# Reshaping a minibinder for the protease Prp

The target is the ribosomal-processing cysteine protease Prp from Ezakiella.

Target sequence: MIVVTLFKNEKGFYGFRSQGHAGYDDYGKDIVCAAVSVLTHTVYRSAIVNCQLKKGDYTEKMIEDDDESLMEFISKVQSDDLDLIMRTLLEGVKSLVESYGQFVRLEMEE

Starting minibinder: MSSSSSRVSLLLRIFAAIRDASRPLLRRFRRRGDDEAARQFAQVFDPVLRHFRRYFRRILDDDDDDD

The two are predicted to dock like this:
């Protein structure tokens, strides 16, 4: 199962974590994992480019091995654009959960 | 209302980037001759793209409904 967590506070959404590596069906799991990965990597790059984030404005953690997959991005700088970009990830993951809720779960963390 | 127009432009760039990011993956499957994997990925991802189009309409309608 993949768990996508959106980080938010009273100023809006400012980051995300995608965690999970379920090992029961390579073929089906690759498809859902690929869709999540496209969403998360695109939103990550869009946040940096469109919010003009510099080195030091955000933290990131990426783990990729056979037993664990983790991608985490947390911006120290908040803006309406960053909030909108993170909300776009939220809406994309909601769509996957509607169709593939056995493989993808959405959470929010303050 | 430049903030409203700025938000639409940003959403369109994000949508285009997401759509474009999926194309190299589909080409990789097709180059390998793995047409079934390519079809299954499109079946997973097409509903996501349709949802983004609906999401954009809701944002545009919210900005315009006050008129």
């Amino acid at each position: 199962m993949i768990v996508v967590t959106l980080f938010k506070n009273e100023k809006g959404f400012y980051g995300f974590r995608s965690q999970g590596h379920a090992g029961y069906d390579d073929y089906g799991k690759d498809i859902v994992c690929a869709a999540v990965s496209v969403l998360t990597h695109t939103v990550y790059r869009s946040a940096i480019v469109n919010c003009q984030l510099k080195k030091g404005d955000y933290t990131e953690k990426m783990i990729e091995d056979d037993d664990e997959s983790l991608m985490e991005f947390i911006s120290k700088v908040q803006s309406d654009d960053l909030d909108l970009i993170m909300r776009t990830l939220l809406e994309g993951v909601k769509s996957l959960v509607e169709s593939y809720g056995q493989f993808v779960r959405l959470e929010m963390e303050e | 209302m430049s903030s409203s127009s700025s938000r639409v432009s940003l959403l369109l760039r994000i949508f285009a980037a997401i759509r474009d990011a999926s194309r190299p993956l589909l080409r990789r499957f097709r180059r390998r001759g793995d047409d079934e994997a390519a079809r299954q990925f499109a079946q997973v991802f097409d509903p996501v793209l349709r949802h983004f189009r609906r999401y954009f309409r809701r944002i545009l309608d919210d900005d315009d409904d006050d008129d």

Every structure and binding outcome here comes from computational prediction, not measurement.

## The binder's two helices

When you put Tyr55Phe into the binder, predicted affinity for the target holds. The mutation removes a hydroxyl from the second helix, but neither sequence can be placed reliably on the target, so there are no contacts to compare. The starting design remains the running best.

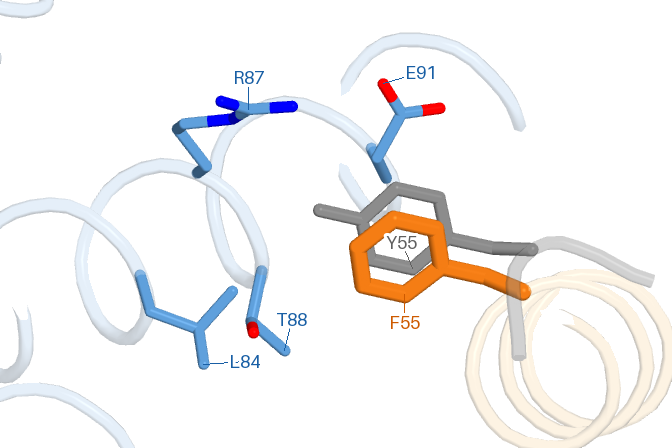
Tyr55Phe near target Leu84, Arg87, Thr88 and Glu91, with the old side chain gray, the new one orange and target residues blue. The close-ups each come from a single predicted structure, whose polar contacts are dashed; only those that persist from model to model count as bonds in the text.

Of the two, the running best and the Val44Phe, Phe45Val, His51Arg variant, the better predicted binder is the running best. This variant shifts an aromatic ring one position along the second helix and adds a positive charge. Its placement is also uncertain, leaving the decline unexplained.

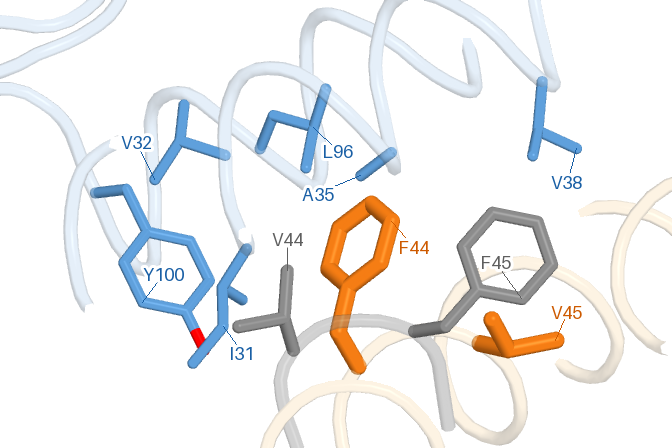
Val44Phe and Phe45Val near target Ile31, Ala35, Val38 and Leu96.

For Leu10Arg, Ala37Asn and Arg58Lys together, the prediction is weakened binding. Two nonpolar side chains turn polar, but the model still finds no dependable binding arrangement in which to judge them. The variant is dropped.

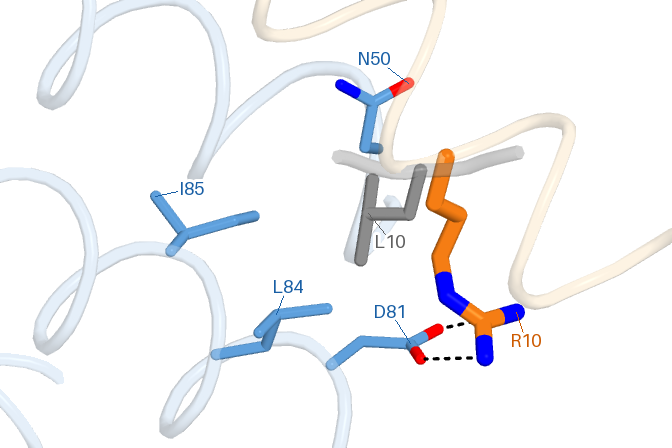
Leu10Arg near target Asn50, Asp81, Leu84 and Ile85.

If the binder is edited by Ser6Arg, Val44Leu and Pro47Arg, it is expected to bind far more strongly. A well-defined complex now appears. Binder Arg6 forms a salt bridge with target Asp81, and binder Arg47 hydrogen-bonds to target Ser99. Binder Leu44 settles against a hydrophobic patch of target Ile31, Val32, Ala35, Leu96 and Tyr100.

Removing proline may also steady the second helix, since proline cannot donate a backbone hydrogen bond. No mutation can take the credit alone, and all three enter the new running best.

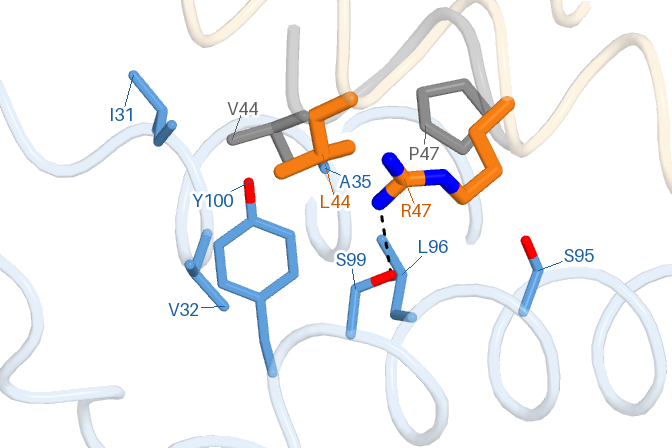
Val44Leu and Pro47Arg with target Ile31, Ala35, Leu96, Ser99 and Tyr100.

## Around target Ala35, Thr42 and Thr88

When you put Ile14Met into the first helix, predicted affinity stays about level. Isoleucine rests on target Ile85 and Thr88, and the longer methionine also reaches target Val43 and Ser46. Elsewhere, binder Asp34 loses its salt bridge to target Lys29. The extra reach brings no net gain, so Ile14 stays.

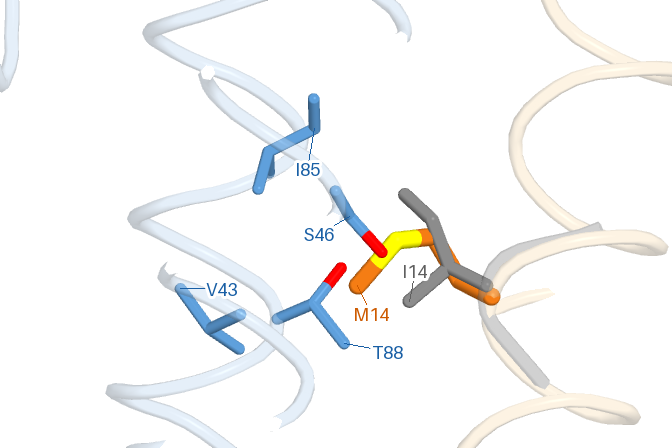
Ile14Met with target Val43, Ser46, Ile85 and Thr88.

Between the running best and the Ala17Val variant, the prediction favors the running best by a wide margin. Alanine only grazes target Thr42, whereas valine presses against it. More contact is not always better: the branched side chain may crowd a tight spot, and valine suits a helix less well than alanine.

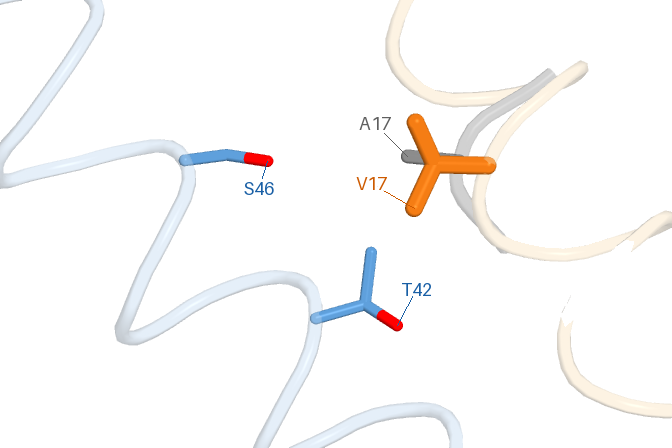
Ala17Val with target Thr42 and Ser46.

Arg7Leu, Phe41Trp and Phe45Met together give much weaker predicted binding. In the running best, binder Arg7 lies against target Leu84, while the two phenylalanines cover target Ile31, Ala34, Ala35 and Val38. The variant has no reliable placement at all. Resizing both side chains may spoil their fit, though the change at position 7 could contribute.

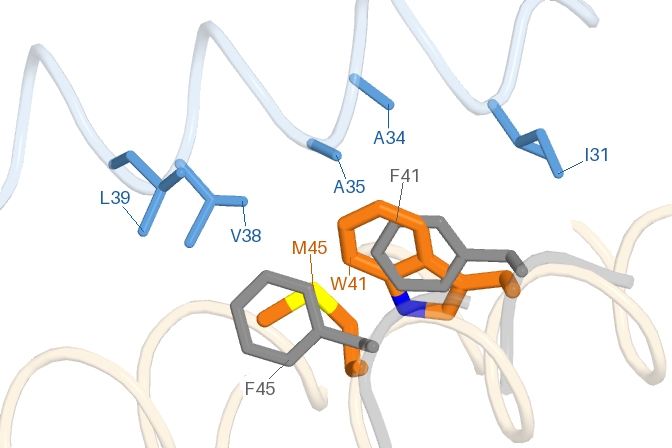
Phe41Trp and Phe45Met with target Ile31, Ala34, Ala35 and Val38.

With Phe52Leu in its second helix, the binder is expected to bind far more strongly. Phenylalanine touches target Leu39, Thr88, Glu91 and Gly92. Leucine keeps only Thr88 and Glu91, and the salt bridge from binder Asp34 to target Lys29 disappears. These losses do not explain the gain, but the smaller side chain may let the helix seat more comfortably. This variant becomes the running best.

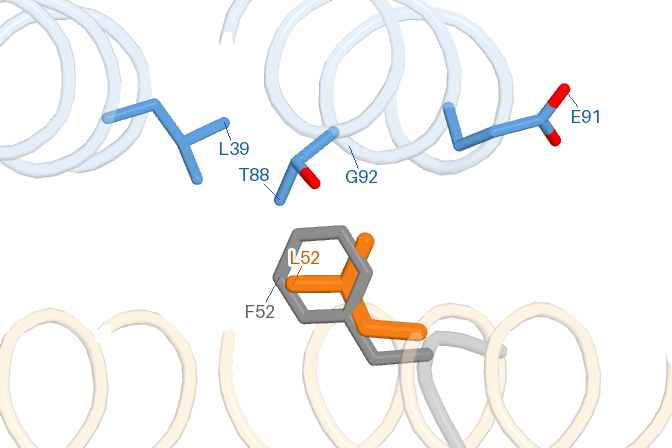
Phe52Leu with target Leu39, Thr88, Glu91 and Gly92.

When you introduce Leu10Thr, Ile14Val and Tyr55Leu, predicted affinity falls sharply. Binder Leu10 spans target Asn50, Asp81, Leu84 and Ile85, of which threonine reaches only Ile85. Val14 keeps the partners of isoleucine, but Leu55 merely brushes target Glu91, where tyrosine lay firmly. Binder Phe29, His51 and Phe56 lose contacts too, suggesting that shrinking these side chains together loosens the wider interface.

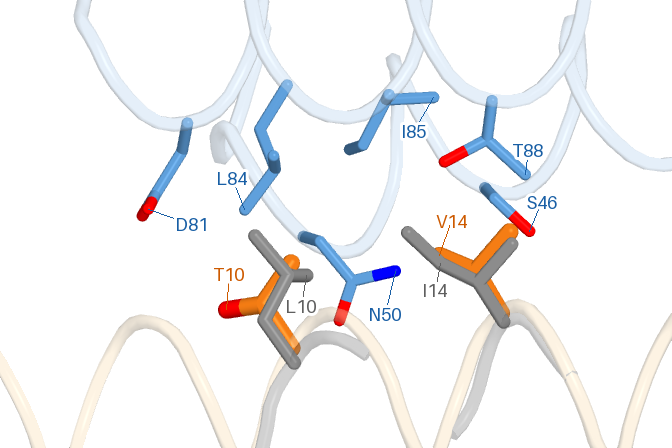
Leu10Thr and Ile14Val with target Asn50, Asp81, Leu84, Ile85 and Thr88.

Of the running best and a variant carrying Ile14His, Asp34Tyr, Phe41Val and Tyr55His, the running best is by far the stronger predicted binder. Binder His14 adds a hydrogen bond to target Ser46, Tyr34 leans on target Lys29, and His55 stays against target Glu91. However, Val41 holds only target Ile31, giving up Ala34 and Ala35.

Binder Ala21 and Phe56 gain contacts while Ile18, Leu25 and Phe29 lose some. The new polar bond apparently cannot make up for the disturbed hydrophobic packing.

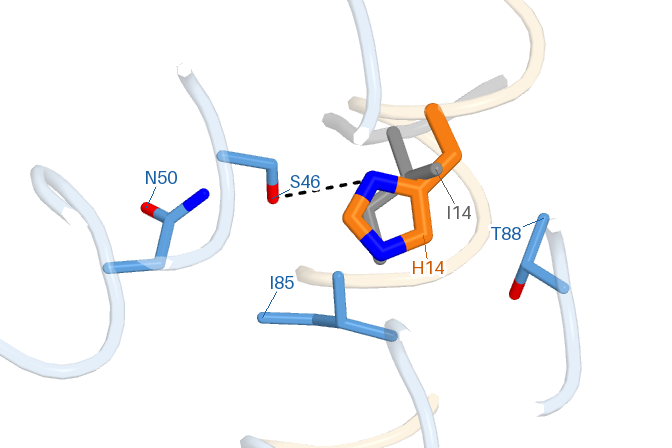
Ile14His with target Ser46, Ile85 and Thr88.

The prediction for Ile18Val, Phe41Met and Leu52Val is greatly weakened binding. Binder Val18 still meets target Leu39 and Thr42, but Met41 loses target Ala35 and Val52 loses target Thr88. Binder Phe29, Leu44 and His51 also shed contacts, although Phe56 gains one. All three replacements are hydrophobic, so size and shape probably matter as much as greasiness.

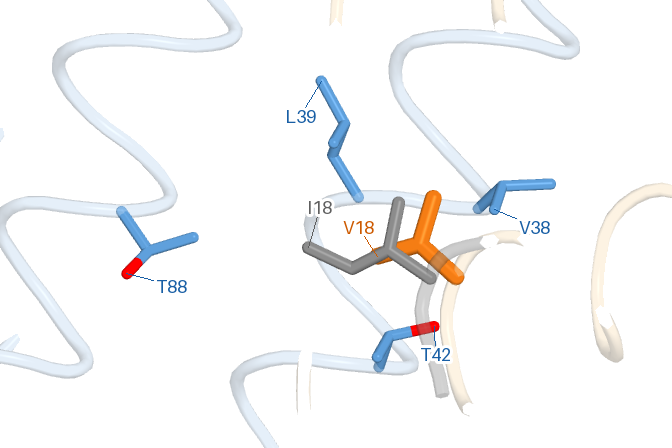
Ile18Val with target Val38, Leu39, Thr42 and Thr88.

## Around target Val38 and Leu84

If the binder receives Ala21Lys, Leu25Thr, Val48Ile and Asp61Arg, it is expected to bind more strongly. Binder Lys21 lies against target Val38, which alanine hardly reached, presumably using the nonpolar stem of its side chain. Thr25 keeps target Val38 but lets go of Ala34. Ile48 meets target Leu39 and Leu96 as valine did, perhaps filling the space better.

Position 61 has no lasting contact before or after. The source of the gain is not isolated, and all four mutations pass into the running best.

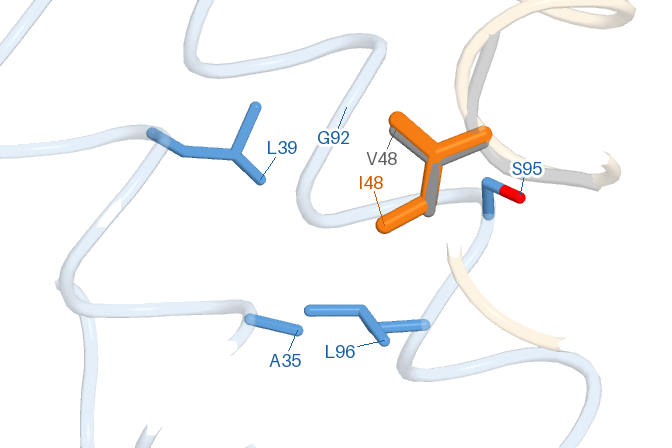
Val48Ile with target Ala35, Leu39, Gly92 and Leu96.

When you put in Asp34Ala, Gln40Tyr, Phe45Leu and His51Met, predicted affinity drops steeply. Binder positions 34 and 40 stay marginal to the interface. Leu45 loses the hold that phenylalanine had on target Ala35 and Val38, and Met51 only skims target Ser95, where histidine sat closely. Binder Ile18 and Leu44 lose contacts as well. The missing ring at position 45 is a plausible cause, though not a proven one.

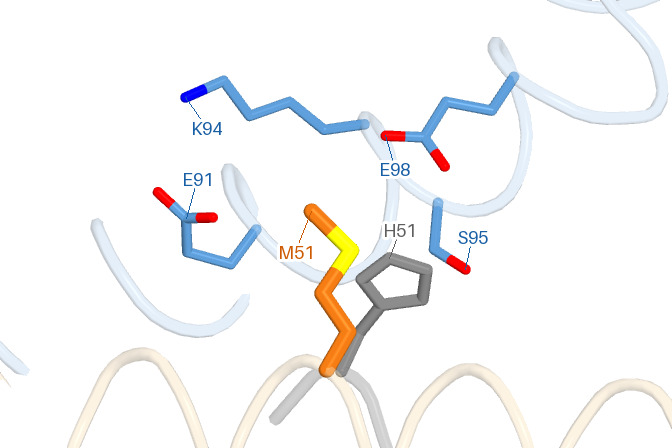
His51Met with target Glu91, Lys94, Ser95 and Glu98.

Of the running best and the Leu11Phe variant, neither is the clearly better predicted binder. Leucine rests on target Leu84, while the larger ring makes only glancing contact, and binder Phe56 loses target Thr88. The position seems tolerant of this swap, but Leu11 is kept.

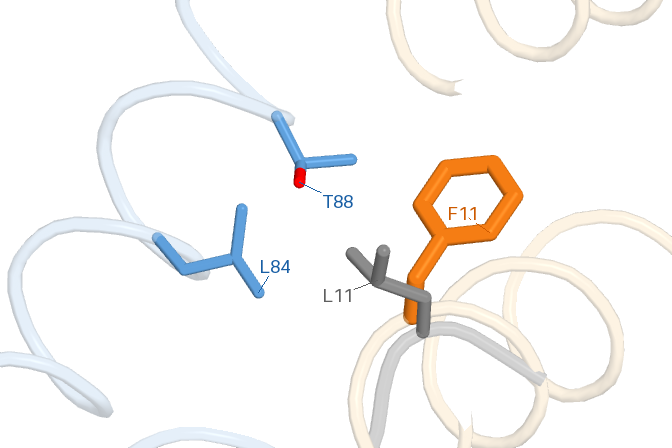
Leu11Phe with target Leu84 and Thr88.

For Leu11Val, Ser22Asn, Phe29Lys and Phe45Tyr, the computed outcome is much weaker binding. Binder Phe29 covers target Lys29, Ile31 and Ala34. Lysine there holds none of them, and would bring its charge near that of the target's lysine. Binder Tyr45 keeps target Val38 but loses Ala35, Val11 loosens from target Leu84, and Asn22 finds no stable partner. With binder Leu44 and Ile48 also losing contacts, the hydrophobic center appears to open up.

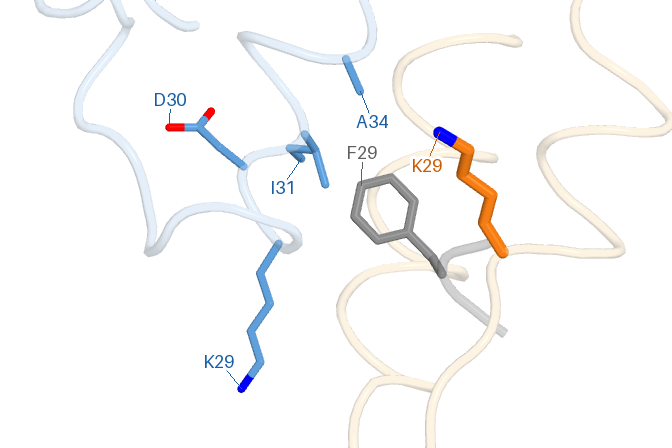
Phe29Lys with target Lys29, Asp30, Ile31 and Ala34.

## The binder's loop and the helices beside it

Edited by Phe29Tyr, Asp34Val, Gln40Tyr and Ile48Gln, the binder is expected to bind far less strongly. The model can no longer settle on a position for it. Glutamine puts a polar amide where isoleucine met target Leu39 and Leu96, and Tyr29 adds a hydroxyl to the ring beside target Ile31. Burying unpaired polar groups is costly, which may explain the result, although the other two mutations cannot be excluded.

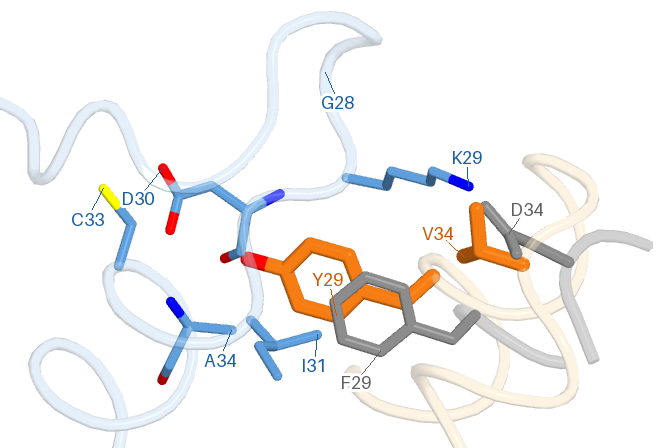
Phe29Tyr and Asp34Val, laid onto the running best's pose, near target Lys29, Asp30, Ile31 and Ala34.

When you combine Gln40Tyr, Phe45Tyr and Ile59Val, predicted affinity falls a long way. The contacts change too little to explain this well. Binder Tyr45 still meets target Ala35 and Val38, Tyr40 only grazes target Ile31, and Val59 loses a faint touch on target Leu84. As in the earlier Tyr45 variant, binder Leu44 parts from target Ala35, so the hydroxyl may disturb the neighboring packing.

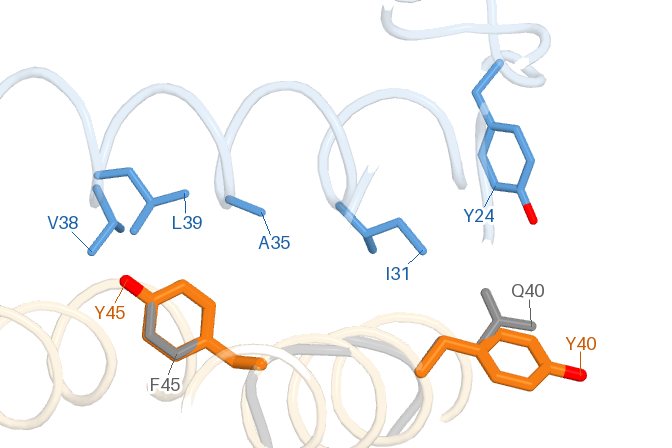
Phe45Tyr and Gln40Tyr with target Tyr24, Ile31, Ala35 and Val38.

Between the running best and the Arg32Thr variant, the prediction finds little to choose. Binder Arg32 hydrogen-bonds to the backbone of target Gly28, and threonine makes no steady contact. Binder Arg28 takes over the bond, which may be why the loss is tolerated. Arg32 stays.

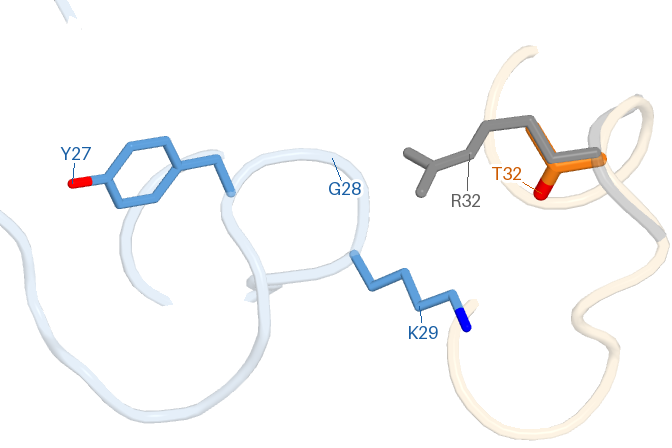
Arg32Thr with target Tyr27, Gly28 and Lys29.

Ala37Trp gives weaker predicted binding than the running best. Alanine sits lightly beside target Lys29 and Ile31. Tryptophan leans on that lysine, and binder Leu44 gains target Val32. Added contacts do not account for the decline, though the large ring may be awkward beside the target's loop. The variant is set aside.

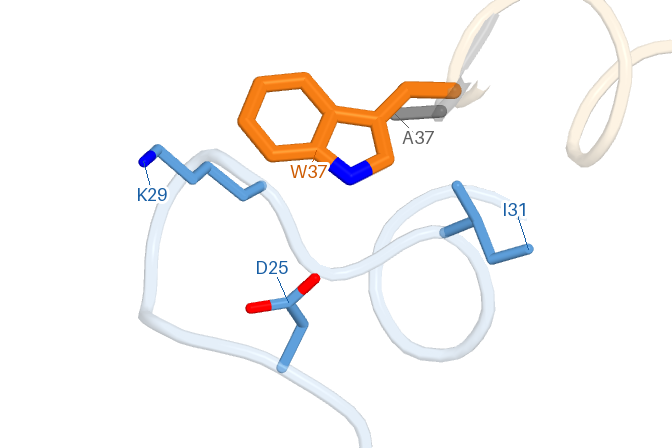
Ala37Trp with target Asp25, Lys29 and Ile31.

## What the target asks of a binder

The best design overall carries Ser6Arg, Ala21Lys, Leu25Thr, Val44Leu, Pro47Arg, Val48Ile, Phe52Leu and Asp61Arg. It has a confidently modelled interface and is predicted to bind far better than the start.

Final sequence: MSSSSRRVSLLLRIFAAIRDKSRPTLRRFRRRGDDEAARQFAQLFDRILRHLRRYFRRILRDDDDDD

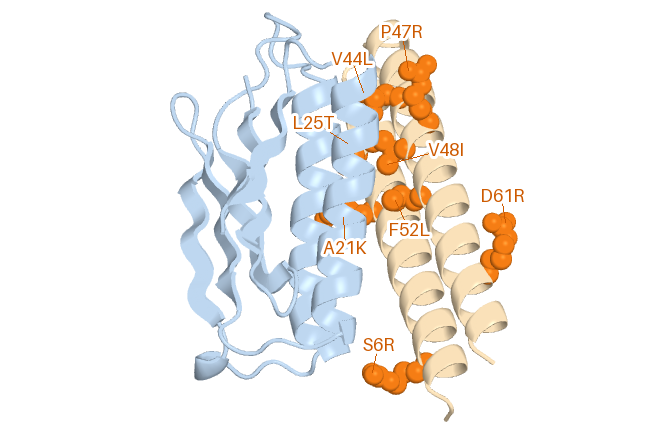
The final complex, with the target pale blue, the binder pale orange and side chains that differ from the start as orange spheres.

The predictions favor two helices presenting a closely fitted hydrophobic face. Binder Phe29, Phe41 and Phe45 cover the target surface formed by Ile31, Ala34, Ala35 and Val38, while binder Leu44 and Ile48 extend the packing to target Leu96. Every variant replacing one of those phenylalanines fares worse, though always alongside other mutations.

Farther along, the models favor medium-sized aliphatic side chains at binder positions 10, 14 and 18, against target Leu84, Ile85, Thr88, Leu39 and Thr42. The clearest single-mutation lessons concern size: leucine over phenylalanine at binder position 52, and alanine over valine at 17 and over tryptophan at 37.

At the edges, the favored design has Arg6 paired with target Asp81, and Arg13 and Arg47 hydrogen-bonded to target Asn50 and Ser99. Binder positions 11, 14 and 32 each tolerate a substitution without gaining from it. The predictions discourage polar groups in the hydrophobic center, shrinking several packing residues at once, and adding bulk merely to make more contact.